# Fitting a nanobody to uroporphyrin-III C-methyltransferase

This site on uroporphyrin-III C-methyltransferase posed a mixed chemical problem. Its largely helical surface set hydrophobic side chains, which favor burial, among charged and hydroxyl groups, which need new partners when stripped of water. Every binding effect below is a prediction drawn from modeled structures, and neither was measured.

Target sequence: MSMITIKRVYSDPEDADGFRVLVDRIWPRGMSKENAKLDLWMKDVAPSNELRKWFSHDPDKWDEFKTRYLKELEDKKELITHLKSLEYTNKTLTLIYSARDEKHNNAVVLRELLNKTLGD

Starting nanobody: DVQLVESGGGLVQAGGSLRLSCAASGFIFKYSVEYWGRQAPGKGREWVSGITVRKGLAYYADSVKGRFTISRDNAKNTLYLQMNNLKPEDTALYYCARFTLGLTISHYWGQGTQVTVSS

Predicted complex (target, then binder):
């Protein structure tokens, strides 16, 4: 049995996190690679710079952000497949993000997609 | 059916190099991912490096980044892992795998090839 979780990069790493993948395009400010304890940085799966700047962490834009990010992810099937393979290989995959809003961020959208993905 | 066969393992001194090959039979779906994993004695499996088949996007575990290079020859249906500056902690059974996310999940792996790095 495998699972996908999400965790903010500034929260303490735990062994239970399993495989830790940063899914932001920009490296988290004030975070060293040593302290982040990431297994992989998959910045190509992150929202485009255009979408990130437009969203600007505005909760009023959340529904449209989800729609637009899911649309971007339609062109990234190989990366979605790669994340699912990491989940199965490592039993736990933790998507790491830096946003302060724990409910309205790219990792939330990506986790929802990965949990529903049967492939095509 | 899909079969994956690794080769190129062996005994090497620390600092040395090896090139692993993974020959695949059967059809490959273009949205597949291929990867190398390893299992050291008494330890769990560790993902090492992966590559997307269509676009060739390569990813590496931090422990091997800068030392290992994954590549794929699509014409020969063969996956490679070039391992440079080998360390004793790289000692493990190395296996290749293919993961496809279609209507169902398809996951194939080989039996592995032993890499032993002496100090």
């Amino acid at each position: 049995m495998s699972m996908i979780t999400i965790k903010r990069v500034y929260s303490d790493p735990e062994d239970a996190d399993g495989f830790r993948v940063l899914v932001d395009r920009i490296w988290p400010r004030g975070m060293s690679k040593e302290n982040a304890k990431l297994d992989l940085w998959m910045k190509d799966v992150a929202p485009s710079n255009e979408l990130r700047k437009w969203f600007s962490h505005d909760p009023d834009k959340w529904d449209e952000f989800k729609t637009r990010y899911l649309k971007e992810l339609e062109d990234k099937k190989e990366l979605i497949t790669h994340l699912k393979s990491l989940e199965y290989t490592n039993k736990t995959l933790t998507l790491i993000y830096s946003a302060r809003d724990e409910k309205h961020n790219n990792a939330v959208v990506l986790r929802e997609l990965l949990n529903k993905t049967l492939g095509d | 059916d899909v079969q994956l066969v690794e080769s190129g393992g062996g005994l090497v001194q620390a600092g040395g190099s090896l090139r692993l090959s993974c020959a695949a039979s059967g059809f490959i779906f273009k949205y597949s991912v291929e990867y190398w994993g390893r299992q050291a004695p008494g330890k769990g499996r560790e993902w090492v490096s992966g590559i997307t088949v269509r676009k060739g996007l390569a990813y590496y575990a931090d422990s091997v980044k800068g030392r290992f290079t994954i590549s794929r020859d699509n014409a020969k249906n063969t996956l490679y892992l070039q391992m440079n500056n080998l360390k004793p902690e790289d000692t493990a059974l190395y296996y290749c795998a293919r993961f496809t996310l279609g209507l169902t999940i398809s996951h194939y792996w080989g039996q592995g090839t032993q890499v032993t790095v002496s100090s």

Numbering runs sequentially along each chain and follows no antibody scheme. Each candidate made one change to the incumbent, the best design so far.

## 1. Phe99→Leu

Binder Phe99, in the CDR3 loop, rested against target Thr81, Lys84, Ser85 and Tyr88. The variant was predicted to bind far less strongly than the incumbent. Leucine kept the other partners but lost Thr81, so it may have covered this patch less well than the flat ring.

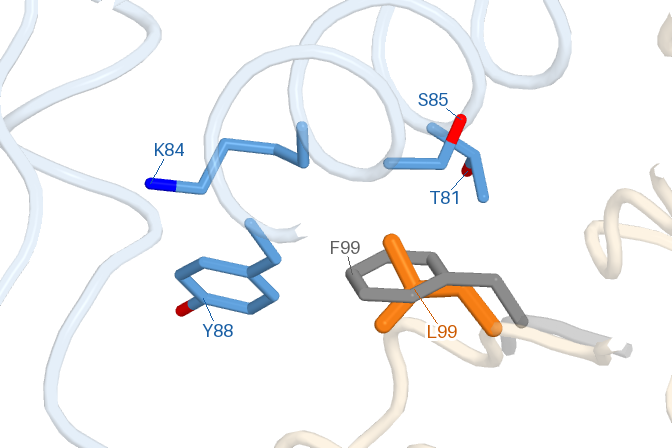
Phe99→Leu beside target Thr81, Lys84, Ser85 and Tyr88, with the old side chain gray, the new one orange and target residues blue. Only one of the repeated predictions is pictured each time, with dashes for its possible hydrogen bonds; the description keeps to bonds found in a majority of the models.

## 2. Leu103→Pro

Leu103 in CDR3 only grazed target Leu118, Gly119 and Asp120. Scoring the change suggested essentially unchanged binding, and the incumbent stayed. Proline still brushed Leu118, and neither side chain seemed to contribute much.

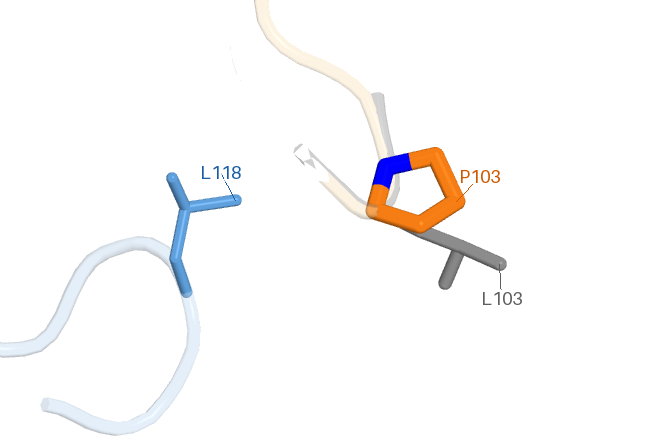
Leu103→Pro beside target Leu118.

## 3. Phe99→Ser

Serine replaced the binder ring that lay across target Thr81, Lys84, Ser85 and Tyr88. With this change, predicted affinity rose, and the candidate became the incumbent.

Ser99 scarcely reached Thr81 and Ser85, but binder Tyr35, Thr104 and Ile105 gained contact with target Ser85, Leu118 and Thr81, respectively. Removing the ring may have let these neighbors settle closer, outweighing lost hydrogen bonds to target Thr89 and Glu78.

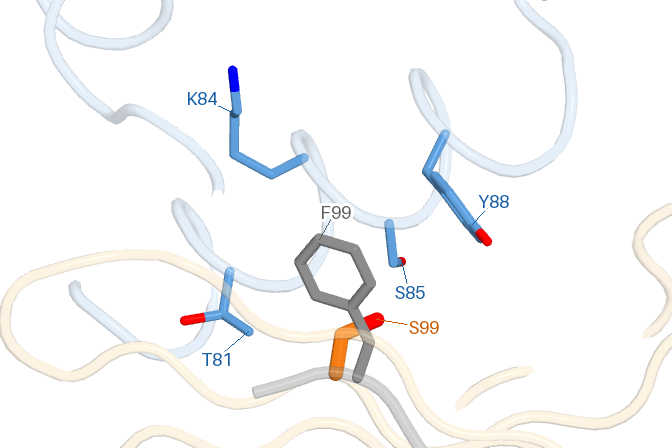
Phe99→Ser beside target Thr81, Lys84, Ser85 and Tyr88.

## 4. His107→Met

His107 in CDR3 leaned on target Tyr88. Against the incumbent, the variant's computed binding was judged worse. Methionine reached both Tyr88 and Ser85, while binder Tyr35 lost contact with Ser85 and binder Asp62 lost its salt bridge to target Lys33. A flat imidazole may have suited the tyrosine better than a flexible thioether.

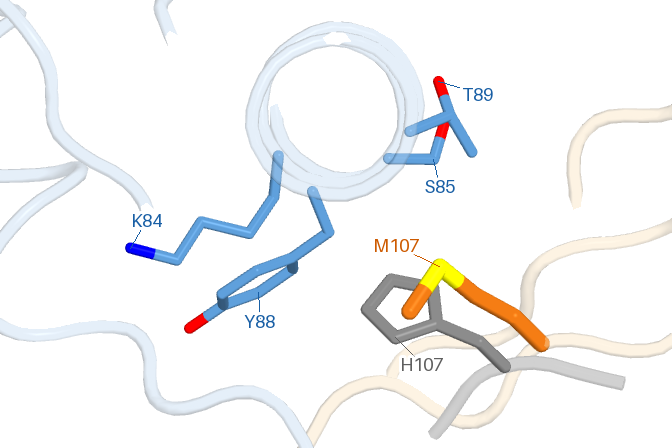
His107→Met beside target Lys84, Ser85, Tyr88 and Thr89.

## 5. Ile105→Pro

Ile105 in CDR3 touched target Thr81 and Lys84 and shared a backbone-to-backbone hydrogen bond with target Leu118. The variant was expected to bind far less strongly than the incumbent. Proline found no stable contact, and the nanobody sat differently on the target. Lacking an amide hydrogen and restricting backbone shape, proline probably disrupted both the pairing and the packing.

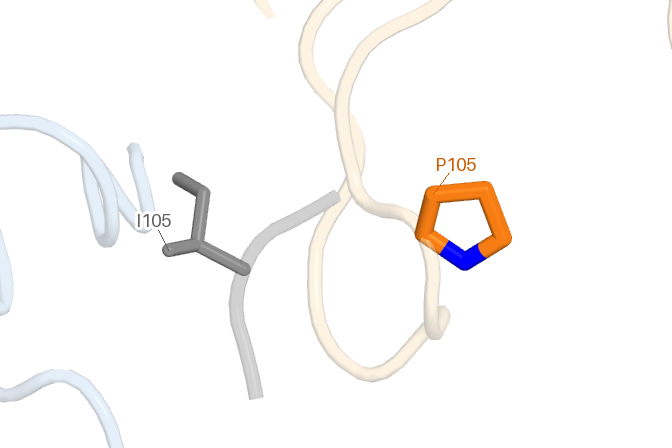
Ile105→Pro, with the old binder overlaid on the new pose and no target residue near enough to draw.

## 6. Arg54→Lys

Arg54 in CDR2 lay against target Glu78 and hydrogen-bonded to it through the backbone. Scoring suggested better binding, so Lys54 joined Ser99 in the incumbent.

Lysine kept the positive charge and backbone bond but gave up the packing, and binder Thr52 regained its hydrogen bond to Glu78. The slimmer side chain may have let the carboxylate sit better against the loop.

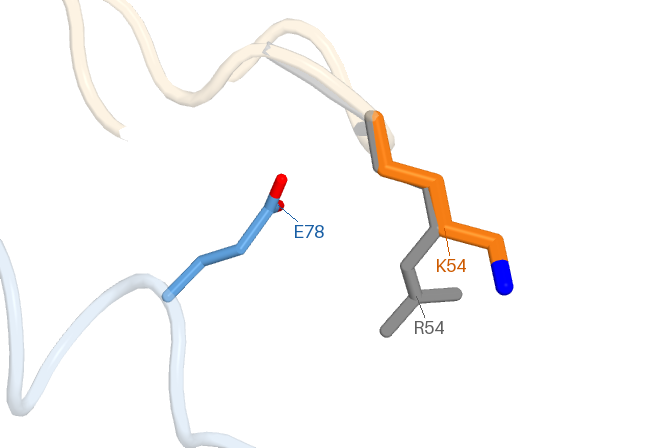
Arg54→Lys beside target Glu78.

## 7. Ser99→Leu

Binder Ser99 made only glancing contact with target Thr81 and Ser85. With leucine introduced, predicted affinity fell sharply. Leucine pressed against both, along with Lys84 and Tyr88, but binder Thr104 lost contact with target Leu118. Extra local packing apparently came at a cost to the surrounding loop.

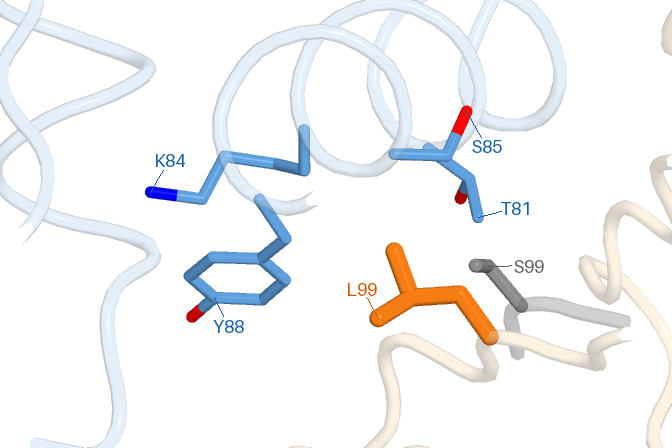
Ser99→Leu beside target Thr81, Lys84, Ser85 and Tyr88.

## 8. Ser32→Arg

Ser32 in CDR1 lightly brushed target Glu78 and Thr81. The variant's modeled binding was judged far worse than the incumbent's. Arginine also merely brushed them, forming no salt bridge. Hydrogen bonds from binder Thr52 to target Glu78 and from binder Lys55 to the backbone of target Asp75 disappeared, suggesting that the added bulk disturbed CDR2.

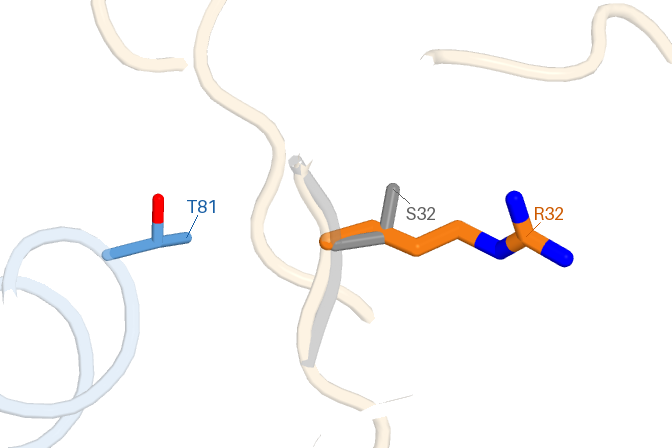
Ser32→Arg beside target Thr81.

## 9. Ser99→Phe

This change restored the binder's original ring where serine skimmed target Thr81 and Ser85. The variant was predicted to bind much less strongly than the incumbent. Phenylalanine again covered Thr81, Lys84, Ser85 and Tyr88, while binder Tyr35 lost target Ser85 and binder Thr104 lost target Leu118. This supported the inference that the ring obstructed its neighbors.

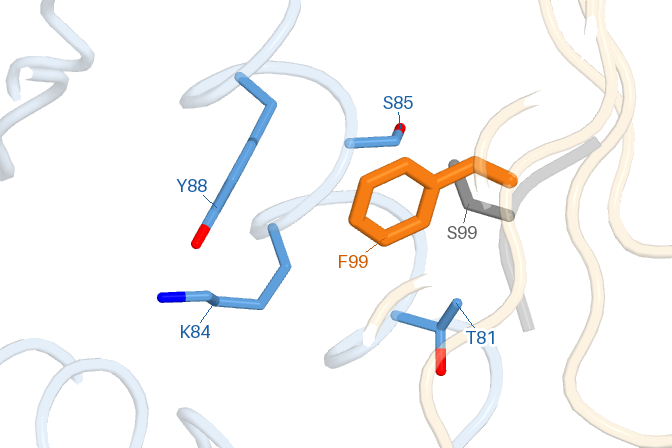
Ser99→Phe beside target Thr81, Lys84, Ser85 and Tyr88.

## 10. Ser99→Gln

A longer polar side chain replaced binder Ser99, which hardly reached target Thr81 and Ser85. Scoring suggested much poorer binding. Glutamine contacted both and hydrogen-bonded to the Ser85 backbone, but binder Ile105 lost Thr81. Polarity apparently could not substitute for small size.

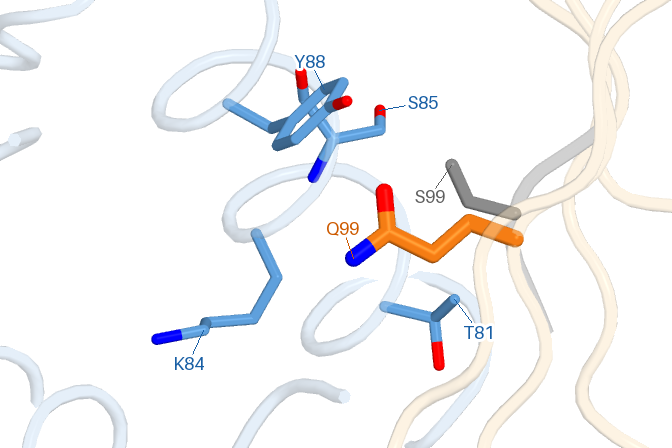
Ser99→Gln beside target Thr81, Lys84, Ser85 and Tyr88.

## 11. Ser99→Ile

Binder Ser99, just within reach of target Thr81 and Ser85, became a branched hydrophobic residue. With isoleucine introduced, computed affinity fell. It lay against Thr81, Lys84, Ser85 and Tyr88, while framework Trp47 traded target Leu40 and His82 for Ser85 and Thr89. The bulk may have shifted the nanobody across the site.

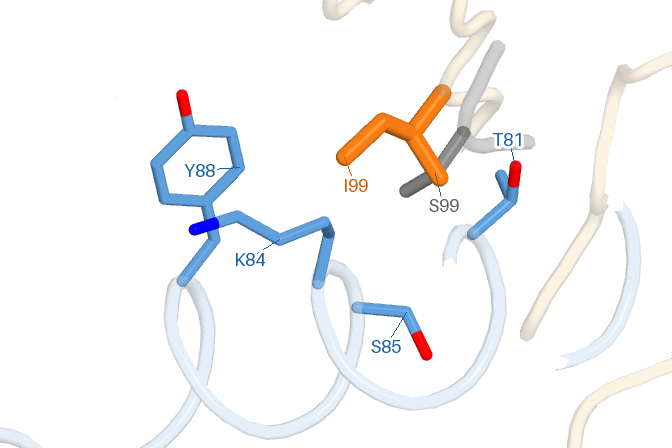
Ser99→Ile beside target Thr81, Lys84, Ser85 and Tyr88.

## 12. Thr52→Ile

Thr52 in CDR2 both touched and hydrogen-bonded to target Glu78. Against the incumbent, the variant's predicted binding was judged worse. Isoleucine kept the contact but had no hydroxyl to donate a bond. Binder Val53 and Lys54 also lost their backbone bonds to Glu78, so threonine probably helped organize the network.

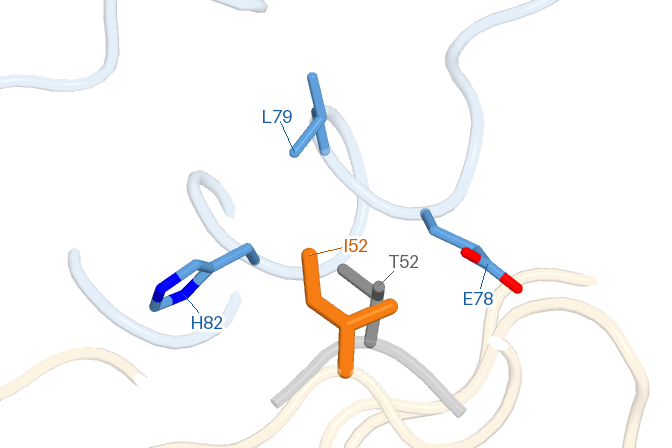
Thr52→Ile beside target Glu78, Leu79 and His82.

## 13. Val53→His

Val53 in CDR2 engaged target Glu78 through a backbone hydrogen bond. The variant was expected to bind less strongly than the incumbent. Histidine retained that bond, the framework gained contacts, and binder Leu101 lost target Thr81. These mixed shifts did not clearly explain the result.

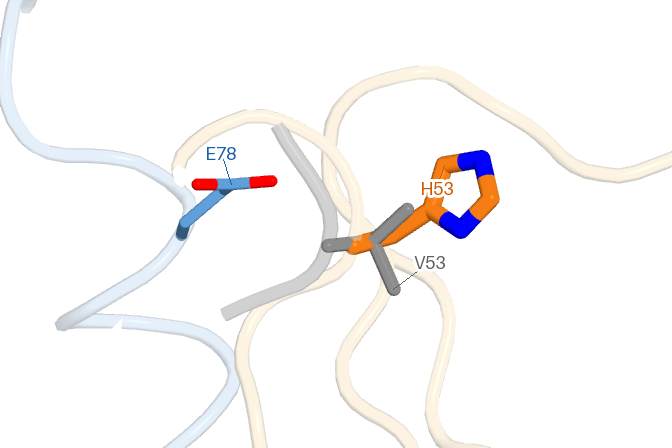
Val53→His beside target Glu78.

## 14. Ser99→Asp

This change placed a negative charge where binder Ser99 grazed target Thr81 and Ser85. Scoring suggested far poorer binding. Aspartate hydrogen-bonded to Ser85, but binder Tyr35, Trp47 and Ile105 lost target Ser85, His82 and Thr81, respectively. The new bond probably could not repay those losses and the cost of partly dehydrating a carboxylate.

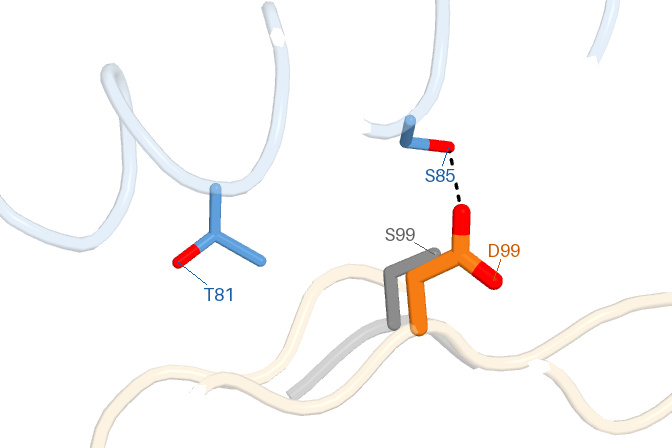
Ser99→Asp beside target Thr81 and Ser85.

## 15. Thr52→His

Histidine replaced the binder threonine that touched and hydrogen-bonded to target Glu78. With this change, modeled affinity fell. The ring contacted target Glu78, Leu79 and His82 and hydrogen-bonded to His82, but binder positions 52 and 53 lost their bonds to Glu78. The identity of the bonding partner seemed to matter more than a wider contact.

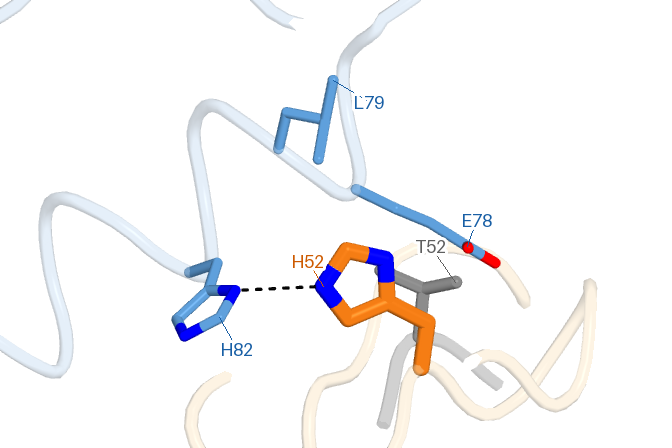
Thr52→His beside target Glu78, Leu79 and His82.

## 16. Thr52→Val

Valine preserved the shape of binder Thr52, substituting a methyl for the hydroxyl bonded to target Glu78. Its computed binding was judged far worse than the incumbent's. Valine still touched Glu78, but the side-chain bond vanished, as did the backbone bonds from binder Val53, Lys54 and Lys55. With size nearly constant, the missing hydroxyl was the likeliest cause.

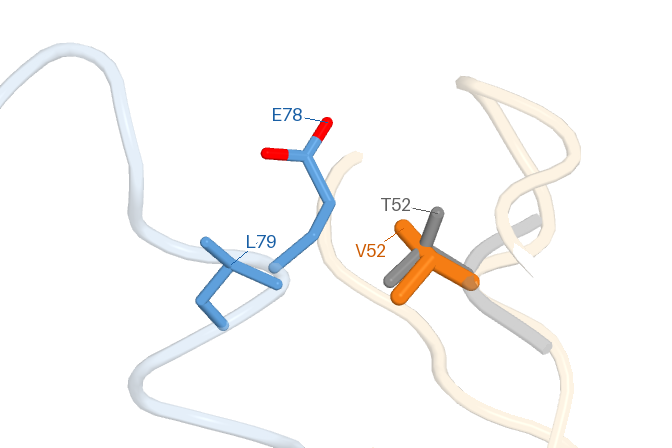
Thr52→Val beside target Glu78 and Leu79.

## What this target wants from a binder

The best design carried Phe99→Ser and Arg54→Lys and was predicted to bind far better than the start, with a confidently modeled interface.

Final nanobody: DVQLVESGGGLVQAGGSLRLSCAASGFIFKYSVEYWGRQAPGKGREWVSGITVKKGLAYYADSVKGRFTISRDNAKNTLYLQMNNLKPEDTALYYCARSTLGLTISHYWGQGTQVTVSS

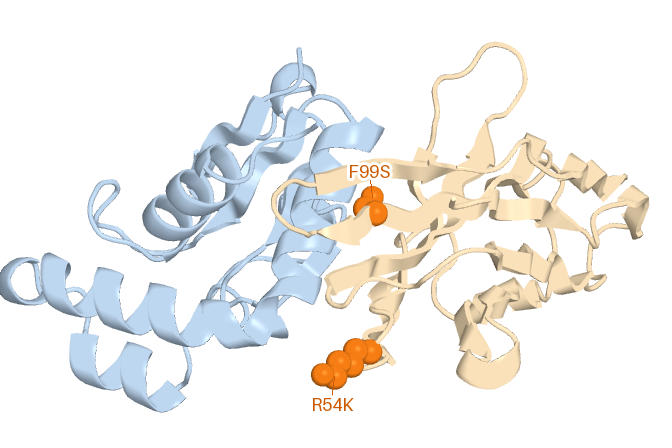
The final complex, with the target pale blue, the binder pale orange and the changed side chains as orange spheres.

The predictions favored a CDR2 that surrounded target Glu78 with hydrogen bonds, from the Thr52 hydroxyl and the backbone of residues 53 to 55. Valine was preferred to histidine at 53, and lysine to arginine at 54. Aromatic binder Trp47 and Tyr59 together covered target Phe19, Leu40, Met42, Leu79, His82 and Leu86, although neither was varied.

In CDR3, the predictions favored Ile105 for packing and backbone pairing, His107 against target Tyr88, and a small, neutral serine at 99. Every larger residue tried there fared worse than serine, though size alone did not set their order. The models argued against bulk or negative charge at binder position 99, proline at 105, arginine at 32 and loss of the hydroxyl at 52.